# Reading a nanobody interface on a CdiA-CT toxin domain, one variant at a time

The target is a bacterial CdiA-CT RNAse A domain-containing protein from Bacillus; the sequence shown may be one domain of it. CdiA proteins are known for carrying toxic C-terminal domains that bacteria use against competing neighbors.

Target sequence: MKRHVGKTDEELSQRLKKDLKITGSSTFKDRATAEKVASEVLKDPKNIKKVEKWLSDPKSRPTLALRYKGNGDVLGRSIERGSNTAEDVTNAKIVLKKGKDGEYILTGYPIK

The site combines several surfaces. Helices supply Arg31, Glu35, Ala38, Ser39, Leu42, Lys43, Ile48, Val51, Glu52 and Leu55. Strands supply Leu96, Glu103, Tyr104 and Ile105, and nearby loops add Met1 and Gly99 to Gly102. It is a mix of greasy patches and charges, many of them negative.

The binder is a nanobody, numbered sequentially along the chain shown.

Starting nanobody: EVQLVESGGGLVQAGGSLRLSCVASGITDGLLIMAWYRQPPGNERDWVATITLLSTKYADSVKGRFTVSRDNAKNTLYLQMNSLEPEDTATYYCWDLLHQIWGQGTLVTVSS

In silico complex, binder last:
């Protein structure tokens, strides 16, 4: 998640220039916002059921994407490829991964 | 700032019981998704159990013998280990998925 926390619009633009494979670059406004989003995602009973099923199934994919539907409060900023303008974003994704040393949050970022 | 500290390990005879504790400090939203892992001497870290807000899942090797519980008022995770076998000898670690941190571990040695 560090790649997606506290970045300026210039840093988001520079990431798009360096990584031609991504379609957008976004950042949570601060670490507290990112942690609160992750906490709310993991408290949601629908997401908890998905995580439990994913963890208990040895054939499940190594990653699990979980969506956070915001309430309109700004979580951060995003720049899409082909745009010169960052915009405020109010939703998010949190991606979990099964690792050799346990499960972890692979990435999280705000979205439209 | 967030830390996990395991305790309660020690030497115990086969057939005996131990209760491990994992105390979390620096937590603001309580314990959400937590796990116990163990690493036998000279071997890889193995999953033991996962606890969520809704349920607990166990590895087949420990089902019926081990129980995970939590005390949210104390931010403490417990592992009750009964009917211990020499194969349960390992360093036991707790894992906090939200904060992506391990404790330092507590050694359990089960003598025959």
């Amino acid at each position: 998640m560090k790649r997606h926390v506290g970045k300026t619009d210039e840093e988001l633009s520079q990431r798009l220039k360096k990584d031609l494979k991504i379609t957008g670059s976004s950042t949570f406004k601060d670490r507290a916002t990112a942690e609160k989003v992750a906490s709310e995602v993991l408290k949601d009973p629908k997401n908890i059921k998905k995580v439990e099923k994913w963890l208990s199934d040895p054939k499940s994919r190594p990653t699990l994407a979980l969506r956070y539907k915001g309430n309109g409060d700004v979580l951060g900023r995003s720049i899409e490829r082909g745009s010169n303008t960052a915009e405020d974003v109010t939703n998010a994704k949190i991606v979990l991964k099964k690792g050799k040393d346990g499960e972890y949050i692979l990435t999280g970022y705000p979205i439209k | 700032e967030v830390q996990l500290v395991e305790s309660g390990g020690g030497l115990v005879q086969a057939g005996g019981s131990l209760r491990l504790s994992c105390v979390a400090s620096g937590i603001t939203d309580g314990l959400l998704i937590m796990a116990w892992y163990r690493q036998p001497p000279g071997n890889e870290r193995d999953w033991v159990a996962t606890i969520t807000l809704l349920s607990t899942k166990y590895a087949d090797s420990v089902k019926g013998r081990f129980t995970v519980s939590r005390d949210n008022a104390k931010n403490t995770l417990y592992l009750q280990m009964n009917s211990l076998e020499p194969e349960d000898t390992a360093t036991y670690y707790c894992w906090d998925l939200l904060h992506q941190i391990w404790g330092q571990g507590t050694l359990v040695t089960v003598s025959s």

No design here has been measured in a laboratory; the structures are modelled, and each effect is called from how well a structure prediction model rates the interface. Each variant is compared with the template, meaning the best design so far. A variant that ranks higher becomes the new template; otherwise the template stays.

## The CDR2 loop

What happens when CDR2 takes two changes, Thr52Gly and Ser55Asp?

Prediction: with Thr52Gly and Ser55Asp, predicted affinity is lower. In the template, the binder's Thr52 and Ser55 both hydrogen-bond to the target's Glu52, and Thr52 also packs against it. The variant has no reliable modelled pose, so no new contacts can be read. A likely reason is that glycine has no side chain to bond with, while aspartate brings a negative charge towards a negative glutamate. The pair cannot be separated.

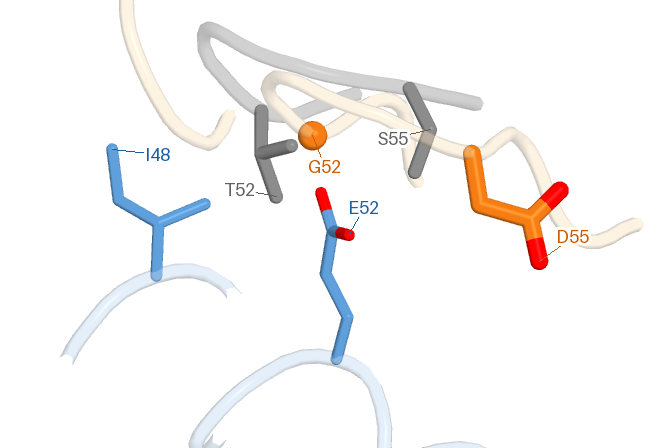
Close-up of Thr52Gly and Ser55Asp with the target's Ile48 and Glu52; the old side chains are gray, the new ones orange and the target's residues blue. Throughout, dashed lines are the polar contacts of just the one model drawn; the text follows the consensus of the predictions, so the two can differ.

## CDR1 and CDR3 over the helices

Asp29Glu in CDR1 keeps the charge and adds length; Leu98Gly in CDR3 removes a side chain. How does the pair fare?

Prediction: the variant with Asp29Glu and Leu98Gly ranks lower. The template's Asp29 hydrogen-bonds to the target's Ser39 and forms a salt bridge with Lys43, while Leu98 packs on Ala38, Ser39 and Leu42. The model gives no dependable placement for the replacements. Losing the greasy side chain at 98 probably hurts, though the share due to Asp29Glu is unknown.

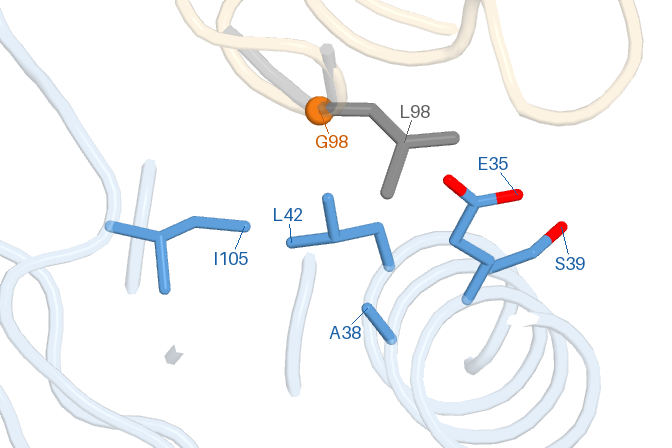
Close-up of Leu98Gly with the target's Glu35, Ala38, Ser39, Leu42 and Ile105.

Can neighboring CDR3 leucines be exchanged through Leu97His and Leu98Met?

Prediction: with Leu97His and Leu98Met, predicted binding is weaker. Leu97 packs on the target's Glu103 in the template, and Leu98 covers Ala38, Ser39 and Leu42. Neither new side chain is placed with confidence. Methionine is still greasy, so loss of hydrophobic character at 98 is not an obvious explanation, and the contacts do not say which change matters.

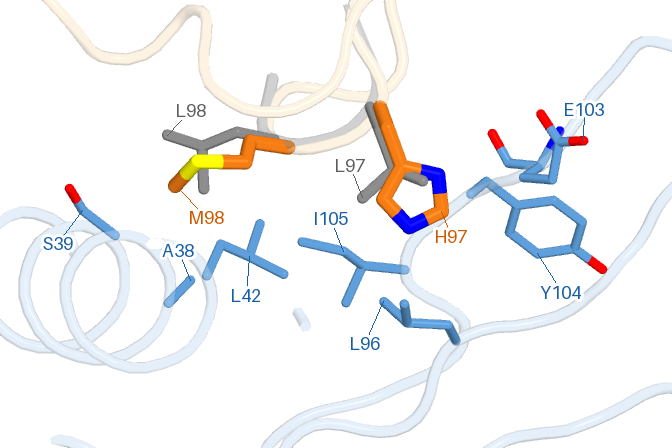
Close-up of Leu98Met and Leu97His with the target's Ala38, Ser39, Leu42, Leu96, Glu103, Tyr104 and Ile105.

What if Asp29Glu is joined by Leu98Arg, which puts a long, positive side chain in CDR3?

Prediction: the variant with Asp29Glu and Leu98Arg is less likely to bind, by the model. The template contacts at stake are Asp29 with the target's Ser39 and Lys43, and Leu98 with Ala38, Ser39 and Leu42. Again, the model commits to no pose for the new residues. Arginine's charge is probably a poor match for the greasy part of this patch, but the two changes remain entangled.

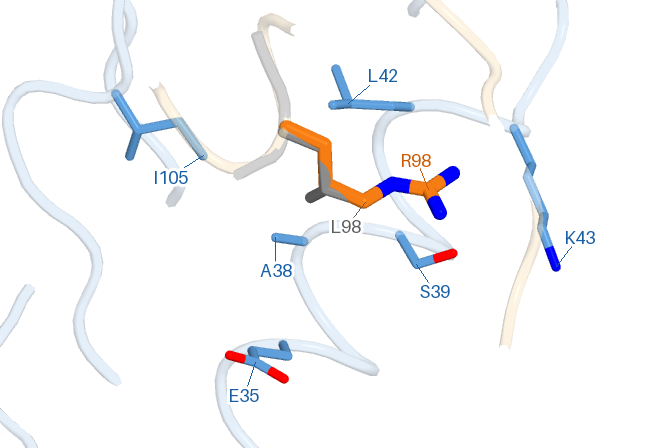
Close-up of Leu98Arg with the target's Glu35, Ala38, Ser39, Leu42, Lys43 and Ile105.

Now take Ile33Leu in CDR1, a subtle reshaping, with Leu97Gly in CDR3, a complete trimming. Where does this variant land?

Prediction: with Ile33Leu and Leu97Gly, predicted affinity is far higher, and both changes enter the template. The whole pose shifts. Residue 33 moves from packing on the target's Val51 to packing on Leu42 and Ile105; residue 97 gives up its packing on Glu103 and is left with only a slight touch on Ile105. Elsewhere, the side chain of Thr50 gains a hydrogen bond to the backbone of Asp101, and Thr52 swaps its packing on Glu52 for packing and a hydrogen bond with Glu103. Leu98 loses Leu42, and Gln100 loses its packing on Ile105. Less bulk at 97 may permit the shift, but the pair shares the credit.

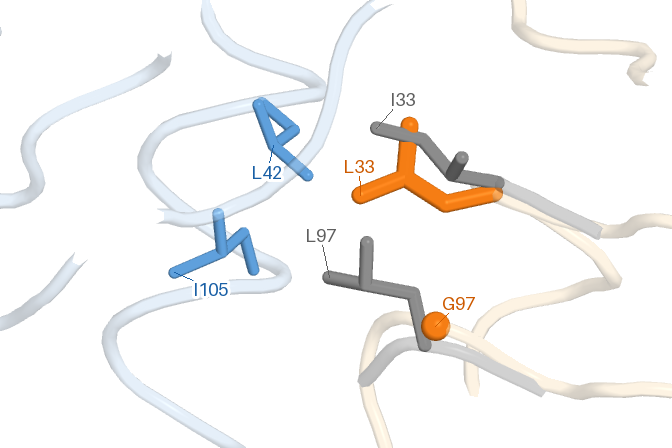
Close-up of Ile33Leu and Leu97Gly with the target's Leu42 and Ile105.

## CDR2 and the tip of CDR3

Thr50Val swaps a hydroxyl for a methyl, and Leu54Phe adds an aromatic ring, both in CDR2. What follows?

Prediction: the variant with Thr50Val and Leu54Phe ranks far lower. In the new template, Thr50 hydrogen-bonds to the backbone of the target's Asp101, and Leu54 packs on Ile48, Val51 and Glu52. No trustworthy pose emerges for the variant. Valine's side chain cannot make that hydrogen bond, which is one plausible cause; the larger phenylalanine may be another.

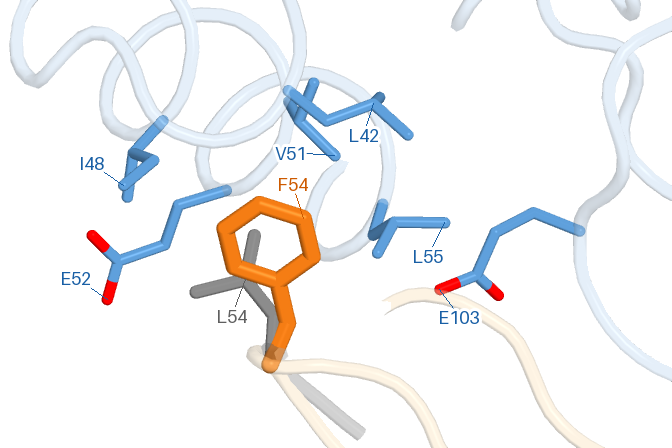
Close-up of Leu54Phe with the target's Leu42, Ile48, Val51, Glu52, Leu55 and Glu103.

How does the CDR3 tip respond to His99Ile and Gln100Thr?

Prediction: with His99Ile and Gln100Thr, predicted binding is much weaker. The template's His99 packs on the target's Glu35, and its backbone hydrogen-bonds to Arg31. Gln100 makes only light contact with Met1, Arg31 and Ile105. The variant's contacts cannot be modelled confidently. Replacing polar histidine with greasy isoleucine beside a glutamate may contribute, but the two changes are not isolated.

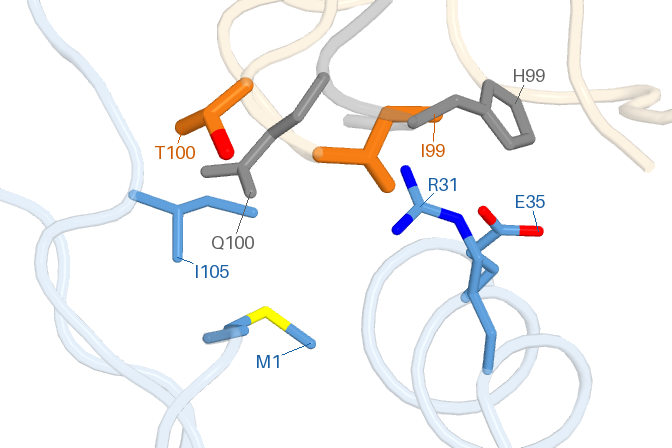
Close-up of His99Ile and Gln100Thr with the target's Met1, Arg31, Glu35 and Ile105.

Gln100Asp stands alone, making the same CDR3 position shorter and negative. Does it matter?

Prediction: Gln100Asp makes the design far less likely to bind, by the model. Gln100 only grazes the target's Met1, Arg31 and Ile105, and Asp100 has no confident placement. The contacts do not explain so large a drop: a negative charge near Arg31 might even look helpful. The position evidently matters more to the model than its light contacts suggest.

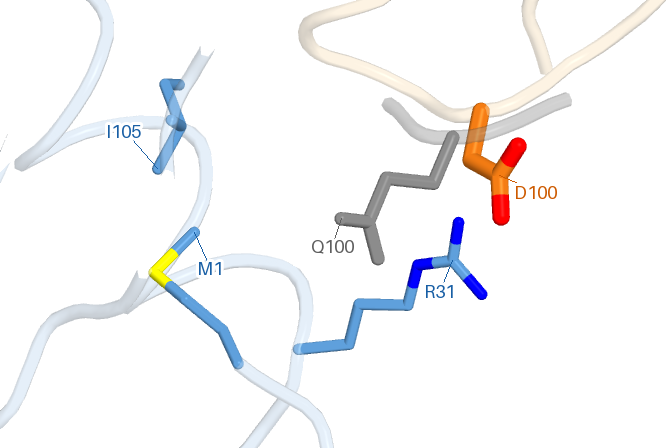
Close-up of Gln100Asp with the target's Met1, Arg31 and Ile105.

What comes of Lys57Gln in CDR2 combined with Leu98Phe in CDR3?

Prediction: with Lys57Gln and Leu98Phe, predicted affinity is far lower. Lys57 packs on the target's Gly102, and Leu98 packs on Glu35, Ala38 and Ser39. The model offers no firm pose for either replacement. Phenylalanine stays greasy but is bulkier than leucine, so a poor fit at 98 is a reasonable guess, with the effect of Lys57Gln left open.

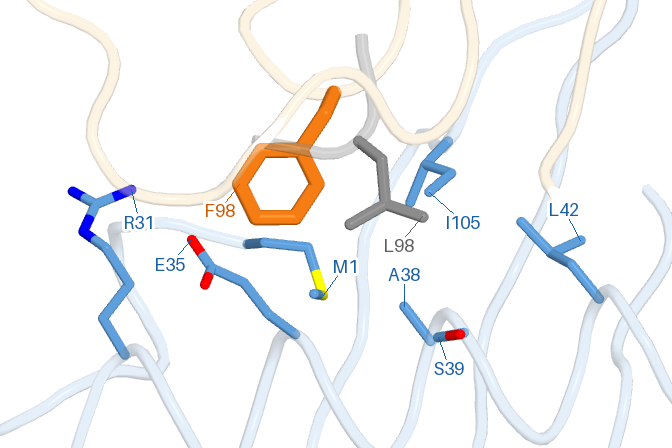
Close-up of Leu98Phe with the target's Met1, Arg31, Glu35, Ala38, Ser39, Leu42 and Ile105.

## CDR1 and CDR2 beside the strands

Leu33Tyr brings an aromatic ring with a hydroxyl to CDR1, while Ser55Arg brings a long positive side chain to CDR2. How does the template compare?

Prediction: the variant with Leu33Tyr and Ser55Arg ranks higher, and both changes are carried forward. Residue 33 keeps its packing on the target's Leu42 and trades Ile105 for Glu103. At 55, serine's hydrogen bond to Glu103 gives way to a salt bridge with that residue, plus packing on it and on Leu55. Leu53 also gains packing on Leu42. Opposite charges at 55 and Glu103 probably help, although the changes arrive together.

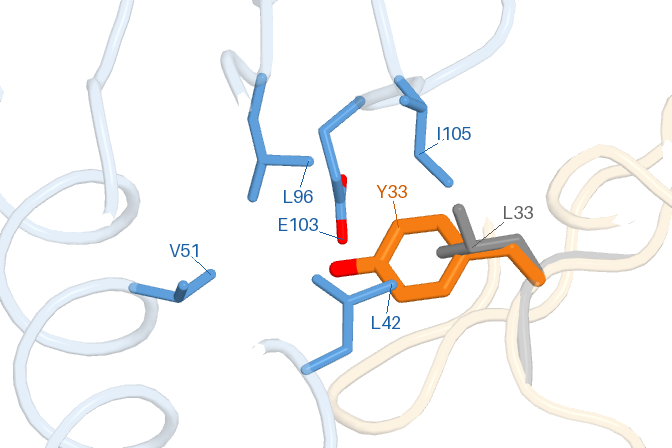
Close-up of Leu33Tyr with the target's Leu42, Val51, Leu96, Glu103 and Ile105.

Thr52Ser, alone in CDR2, keeps the hydroxyl and drops one methyl. Is that enough to register?

Prediction: with Thr52Ser, predicted binding is weaker. Threonine both hydrogen-bonds to and packs on the target's Glu103; serine keeps the bond but loses the packing. Other contacts go too: Tyr37's hydrogen bond to Asp101, Trp47's packing on Lys100 and Arg55's packing on Glu103. The missing methyl is the likely starting point.

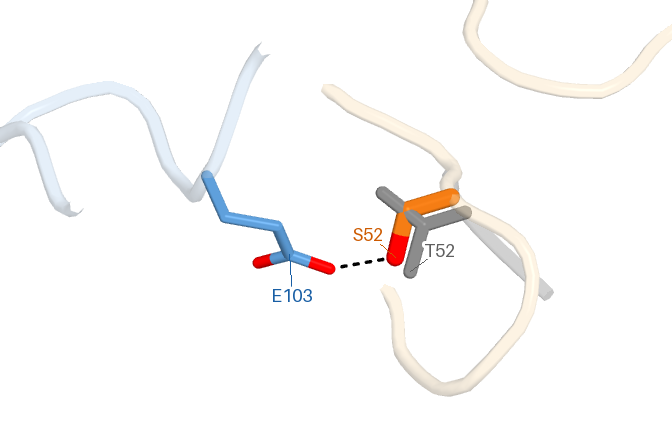
Close-up of Thr52Ser with the target's Glu103.

What if the same position grows instead, through Thr52Tyr, while Arg55Gly strips CDR2 of its arginine?

Prediction: the variant with Thr52Tyr and Arg55Gly ranks far lower. Thr52's hydrogen bond and packing on the target's Glu103 are at stake, as are Arg55's salt bridge with Glu103 and packing on Leu55. None of the replacement contacts can be trusted. Glycine cannot supply the lost charge, a probable part of the drop; tyrosine's bulk may be another.

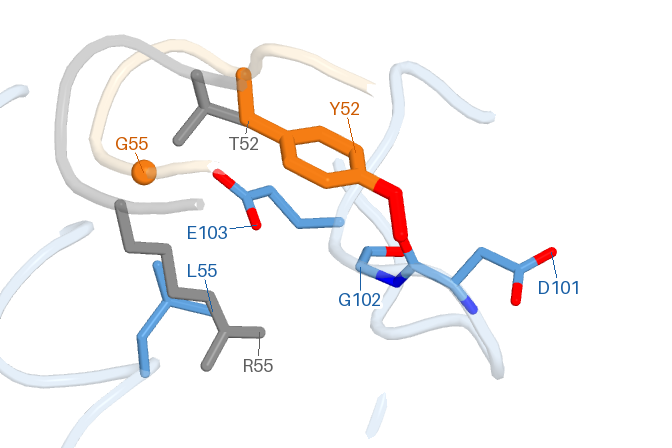
Close-up of Thr52Tyr and Arg55Gly with the target's Leu55, Asp101, Gly102 and Glu103.

Leu54Gln makes a greasy CDR2 position polar at similar size. What does this single change do?

Prediction: Leu54Gln gives higher predicted affinity and joins the template. Leucine packs on the target's Val51 and Glu52; glutamine keeps both and adds Leu55. Leu53 gains packing on Lys43, while Lys57 loses Gly102. A side chain that is polar yet long enough to pack seems to suit this mixed surface.

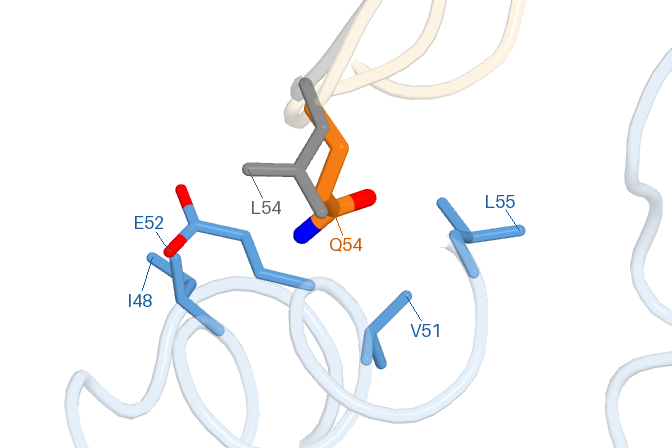
Close-up of Leu54Gln with the target's Ile48, Val51, Glu52 and Leu55.

Gln54Leu undoes that last change, and Gly97Leu restores the original CDR3 leucine. What is the combined effect?

Prediction: with Gln54Leu and Gly97Leu, predicted binding is far weaker. Gln54 packs on the target's Val51, Glu52 and Leu55, whereas Gly97 barely meets Ile105; neither leucine receives a confident pose. Gln54Leu alone would simply recreate the previous template, which ranks lower but not far lower. The extra loss therefore points to leucine's bulk at 97.

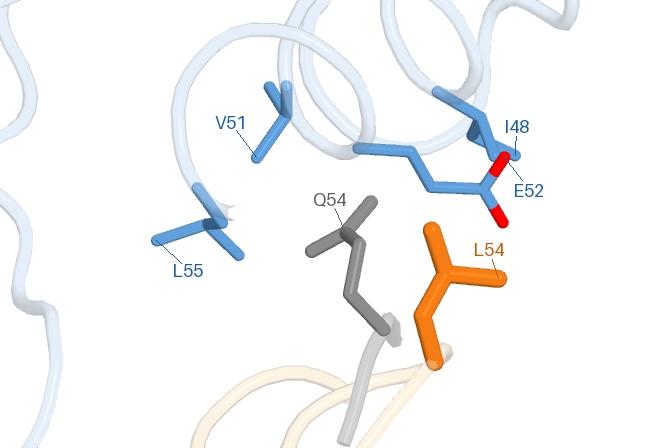
Close-up of Gln54Leu with the target's Ile48, Val51, Glu52 and Leu55.

## The CDR3 tip and its neighbors

Does His99Trp, a single change to a much larger aromatic ring, alter the balance at the tip?

Prediction: His99Trp ranks lower. Histidine packs on the target's Glu35; tryptophan also reaches Met1, Val5 and Arg31. The pose shifts, and Thr28 and Asp29 gain hydrogen bonds to Glu35. In exchange, Leu32 loses Lys43, and Tyr37 and Trp47 lose their hydrogen bonds to Asp101. The larger ring may force a costly trade: more local contact, less support elsewhere.

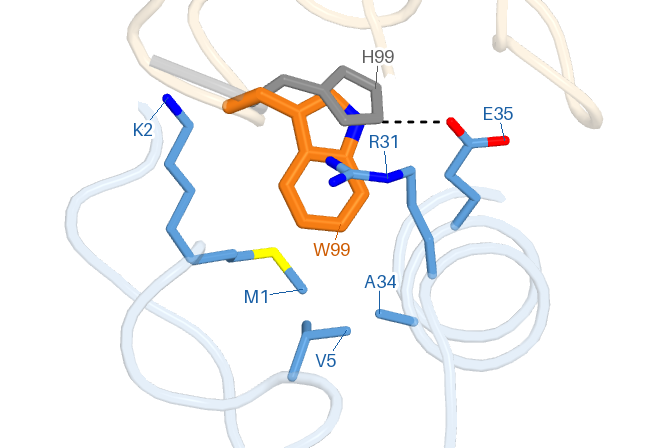
Close-up of His99Trp with the target's Met1, Lys2, Val5, Arg31, Ala34 and Glu35.

With a negative strand residue nearby, how do two arginines do, Tyr33Arg in CDR1 and Gly97Arg in CDR3?

Prediction: the variant with Tyr33Arg and Gly97Arg is far less likely to bind, by the model. Tyr33 packs on the target's Leu42, Glu103 and Tyr104; Arg33 keeps Leu42 and forms a salt bridge with Glu103. Arg97 gains a hydrogen bond to the backbone of Asp101. Yet Leu53 loses Leu42, and Leu98 loses Glu35 and Ala38. The new polar contacts apparently do not repay the lost packing.

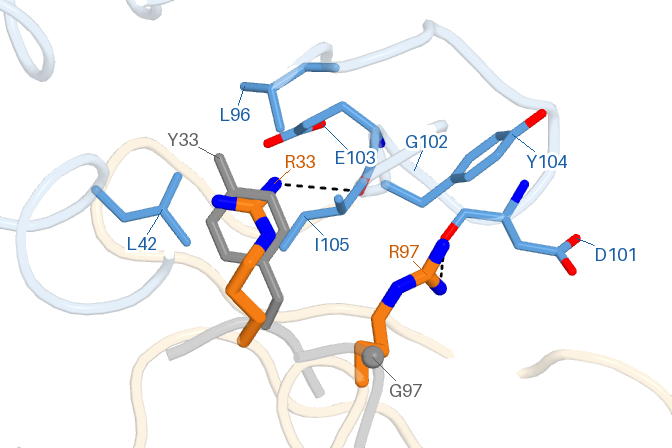
Close-up of Tyr33Arg and Gly97Arg with the target's Leu42, Leu96, Asp101, Gly102, Glu103, Tyr104 and Ile105.

What if Tyr33Arg is paired instead with His99Asn, a smaller polar residue at the CDR3 tip?

Prediction: with Tyr33Arg and His99Asn, predicted affinity is far lower. The template's Tyr33 packs on the target's Leu42, Glu103 and Tyr104, and His99 packs on Glu35. This time even the arginine lacks a reliable pose. Both changes discard an aromatic ring, which may be the shared weakness, but their effects cannot be divided.

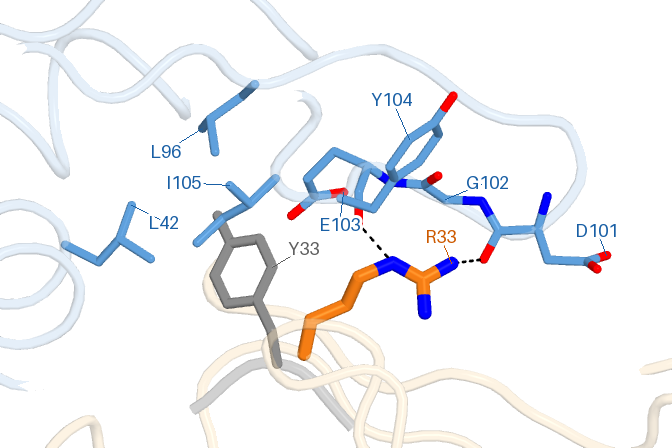
Close-up of Tyr33Arg with the target's Leu42, Leu96, Asp101, Gly102, Glu103, Tyr104 and Ile105.

Leu32Glu places a negative charge in CDR1, and Leu98Tyr a polar-tipped ring in CDR3. Which way does this go?

Prediction: the variant with Leu32Glu and Leu98Tyr ranks far lower. Leu32 packs on the target's Ser39 and Lys43; Leu98 packs on Glu35, Ala38, Ser39 and Ile105. No convincing pose replaces them. A glutamate near Lys43 might seem attractive, so charge does not account for the result; tyrosine's greater size at 98 is a possible factor.

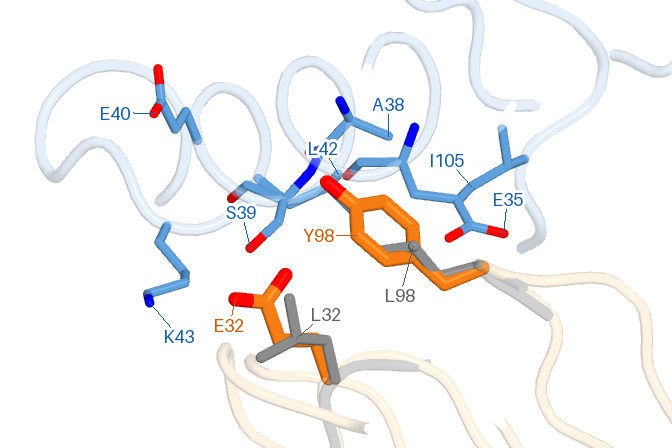
Close-up of Leu98Tyr and Leu32Glu with the target's Glu35, Ala38, Ser39, Glu40, Leu42, Lys43 and Ile105.

And what of Thr52Ile in CDR2 with Leu98Lys in CDR3?

Prediction: with Thr52Ile and Leu98Lys, predicted binding is much weaker. Thr52 hydrogen-bonds to and packs on the target's Glu103, while Leu98 packs on Glu35, Ala38, Ser39 and Ile105. The replacements have no dependable placement. Isoleucine's side chain cannot hydrogen-bond, and lysine puts a charge where leucine was packing; either could contribute.

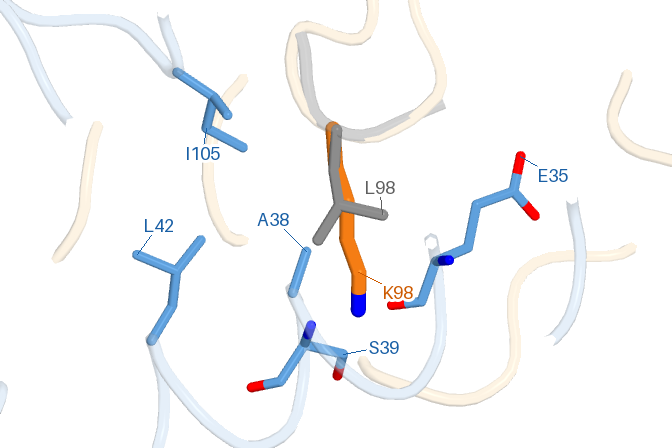
Close-up of Leu98Lys with the target's Glu35, Ala38, Ser39, Leu42 and Ile105.

## The whole interface

The best design overall is the template formed by Leu54Gln. Relative to the start it carries Ile33Tyr, Leu54Gln, Ser55Arg and Leu97Gly, and it ranks far higher.

Final nanobody: EVQLVESGGGLVQAGGSLRLSCVASGITDGLLYMAWYRQPPGNERDWVATITLQRTKYADSVKGRFTVSRDNAKNTLYLQMNSLEPEDTATYYCWDGLHQIWGQGTLVTVSS

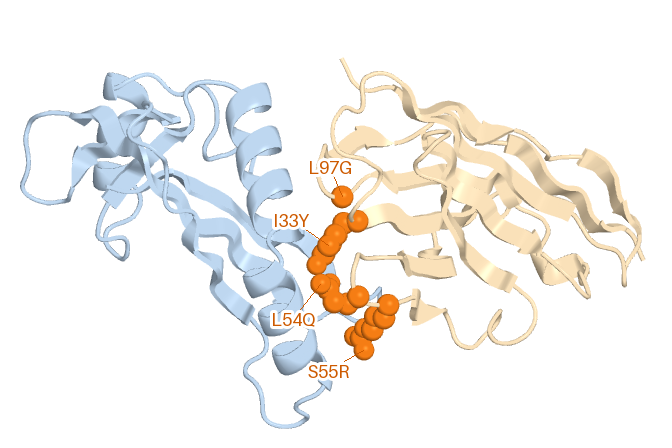
The whole final complex, with the target pale blue, the binder pale orange and the side chains that differ from the start shown as orange spheres.

What does this target want from a binder? The predictions favor a compact, greasy side chain at 98, against the target's Ala38, Ser39 and Ile105. Leucine outranks glycine, methionine, phenylalanine, tyrosine, arginine and lysine there, though each came with a second change. Beside it, they favor glycine at 97; the evidence against bulk is suggestive, not isolated.

Around the target's Glu103, threonine at 52 is the best supported choice, since even serine alone ranks lower. Arginine at 55 offers a matching positive charge, and tyrosine at 33 adds packing; these two improved the design together. Arginine at 33 is best avoided, with the caution that it was always paired. Glutamine at 54 is favored over leucine by a clean comparison.

At the CDR3 tip, histidine at 99 and glutamine at 100 are worth keeping: His99Trp and Gln100Asp each rank lower alone, the latter for reasons the contacts leave unclear. Asp29, facing Ser39 and Lys43, and Thr50, facing the backbone of Asp101, look useful, but were tested only in pairs. The framework's Tyr37 and Trp47 also hold Asp101 and were never changed. Overall, the predictions favor a snug fit with well-matched charges, and warn against adding bulk or charge merely to gain a local contact.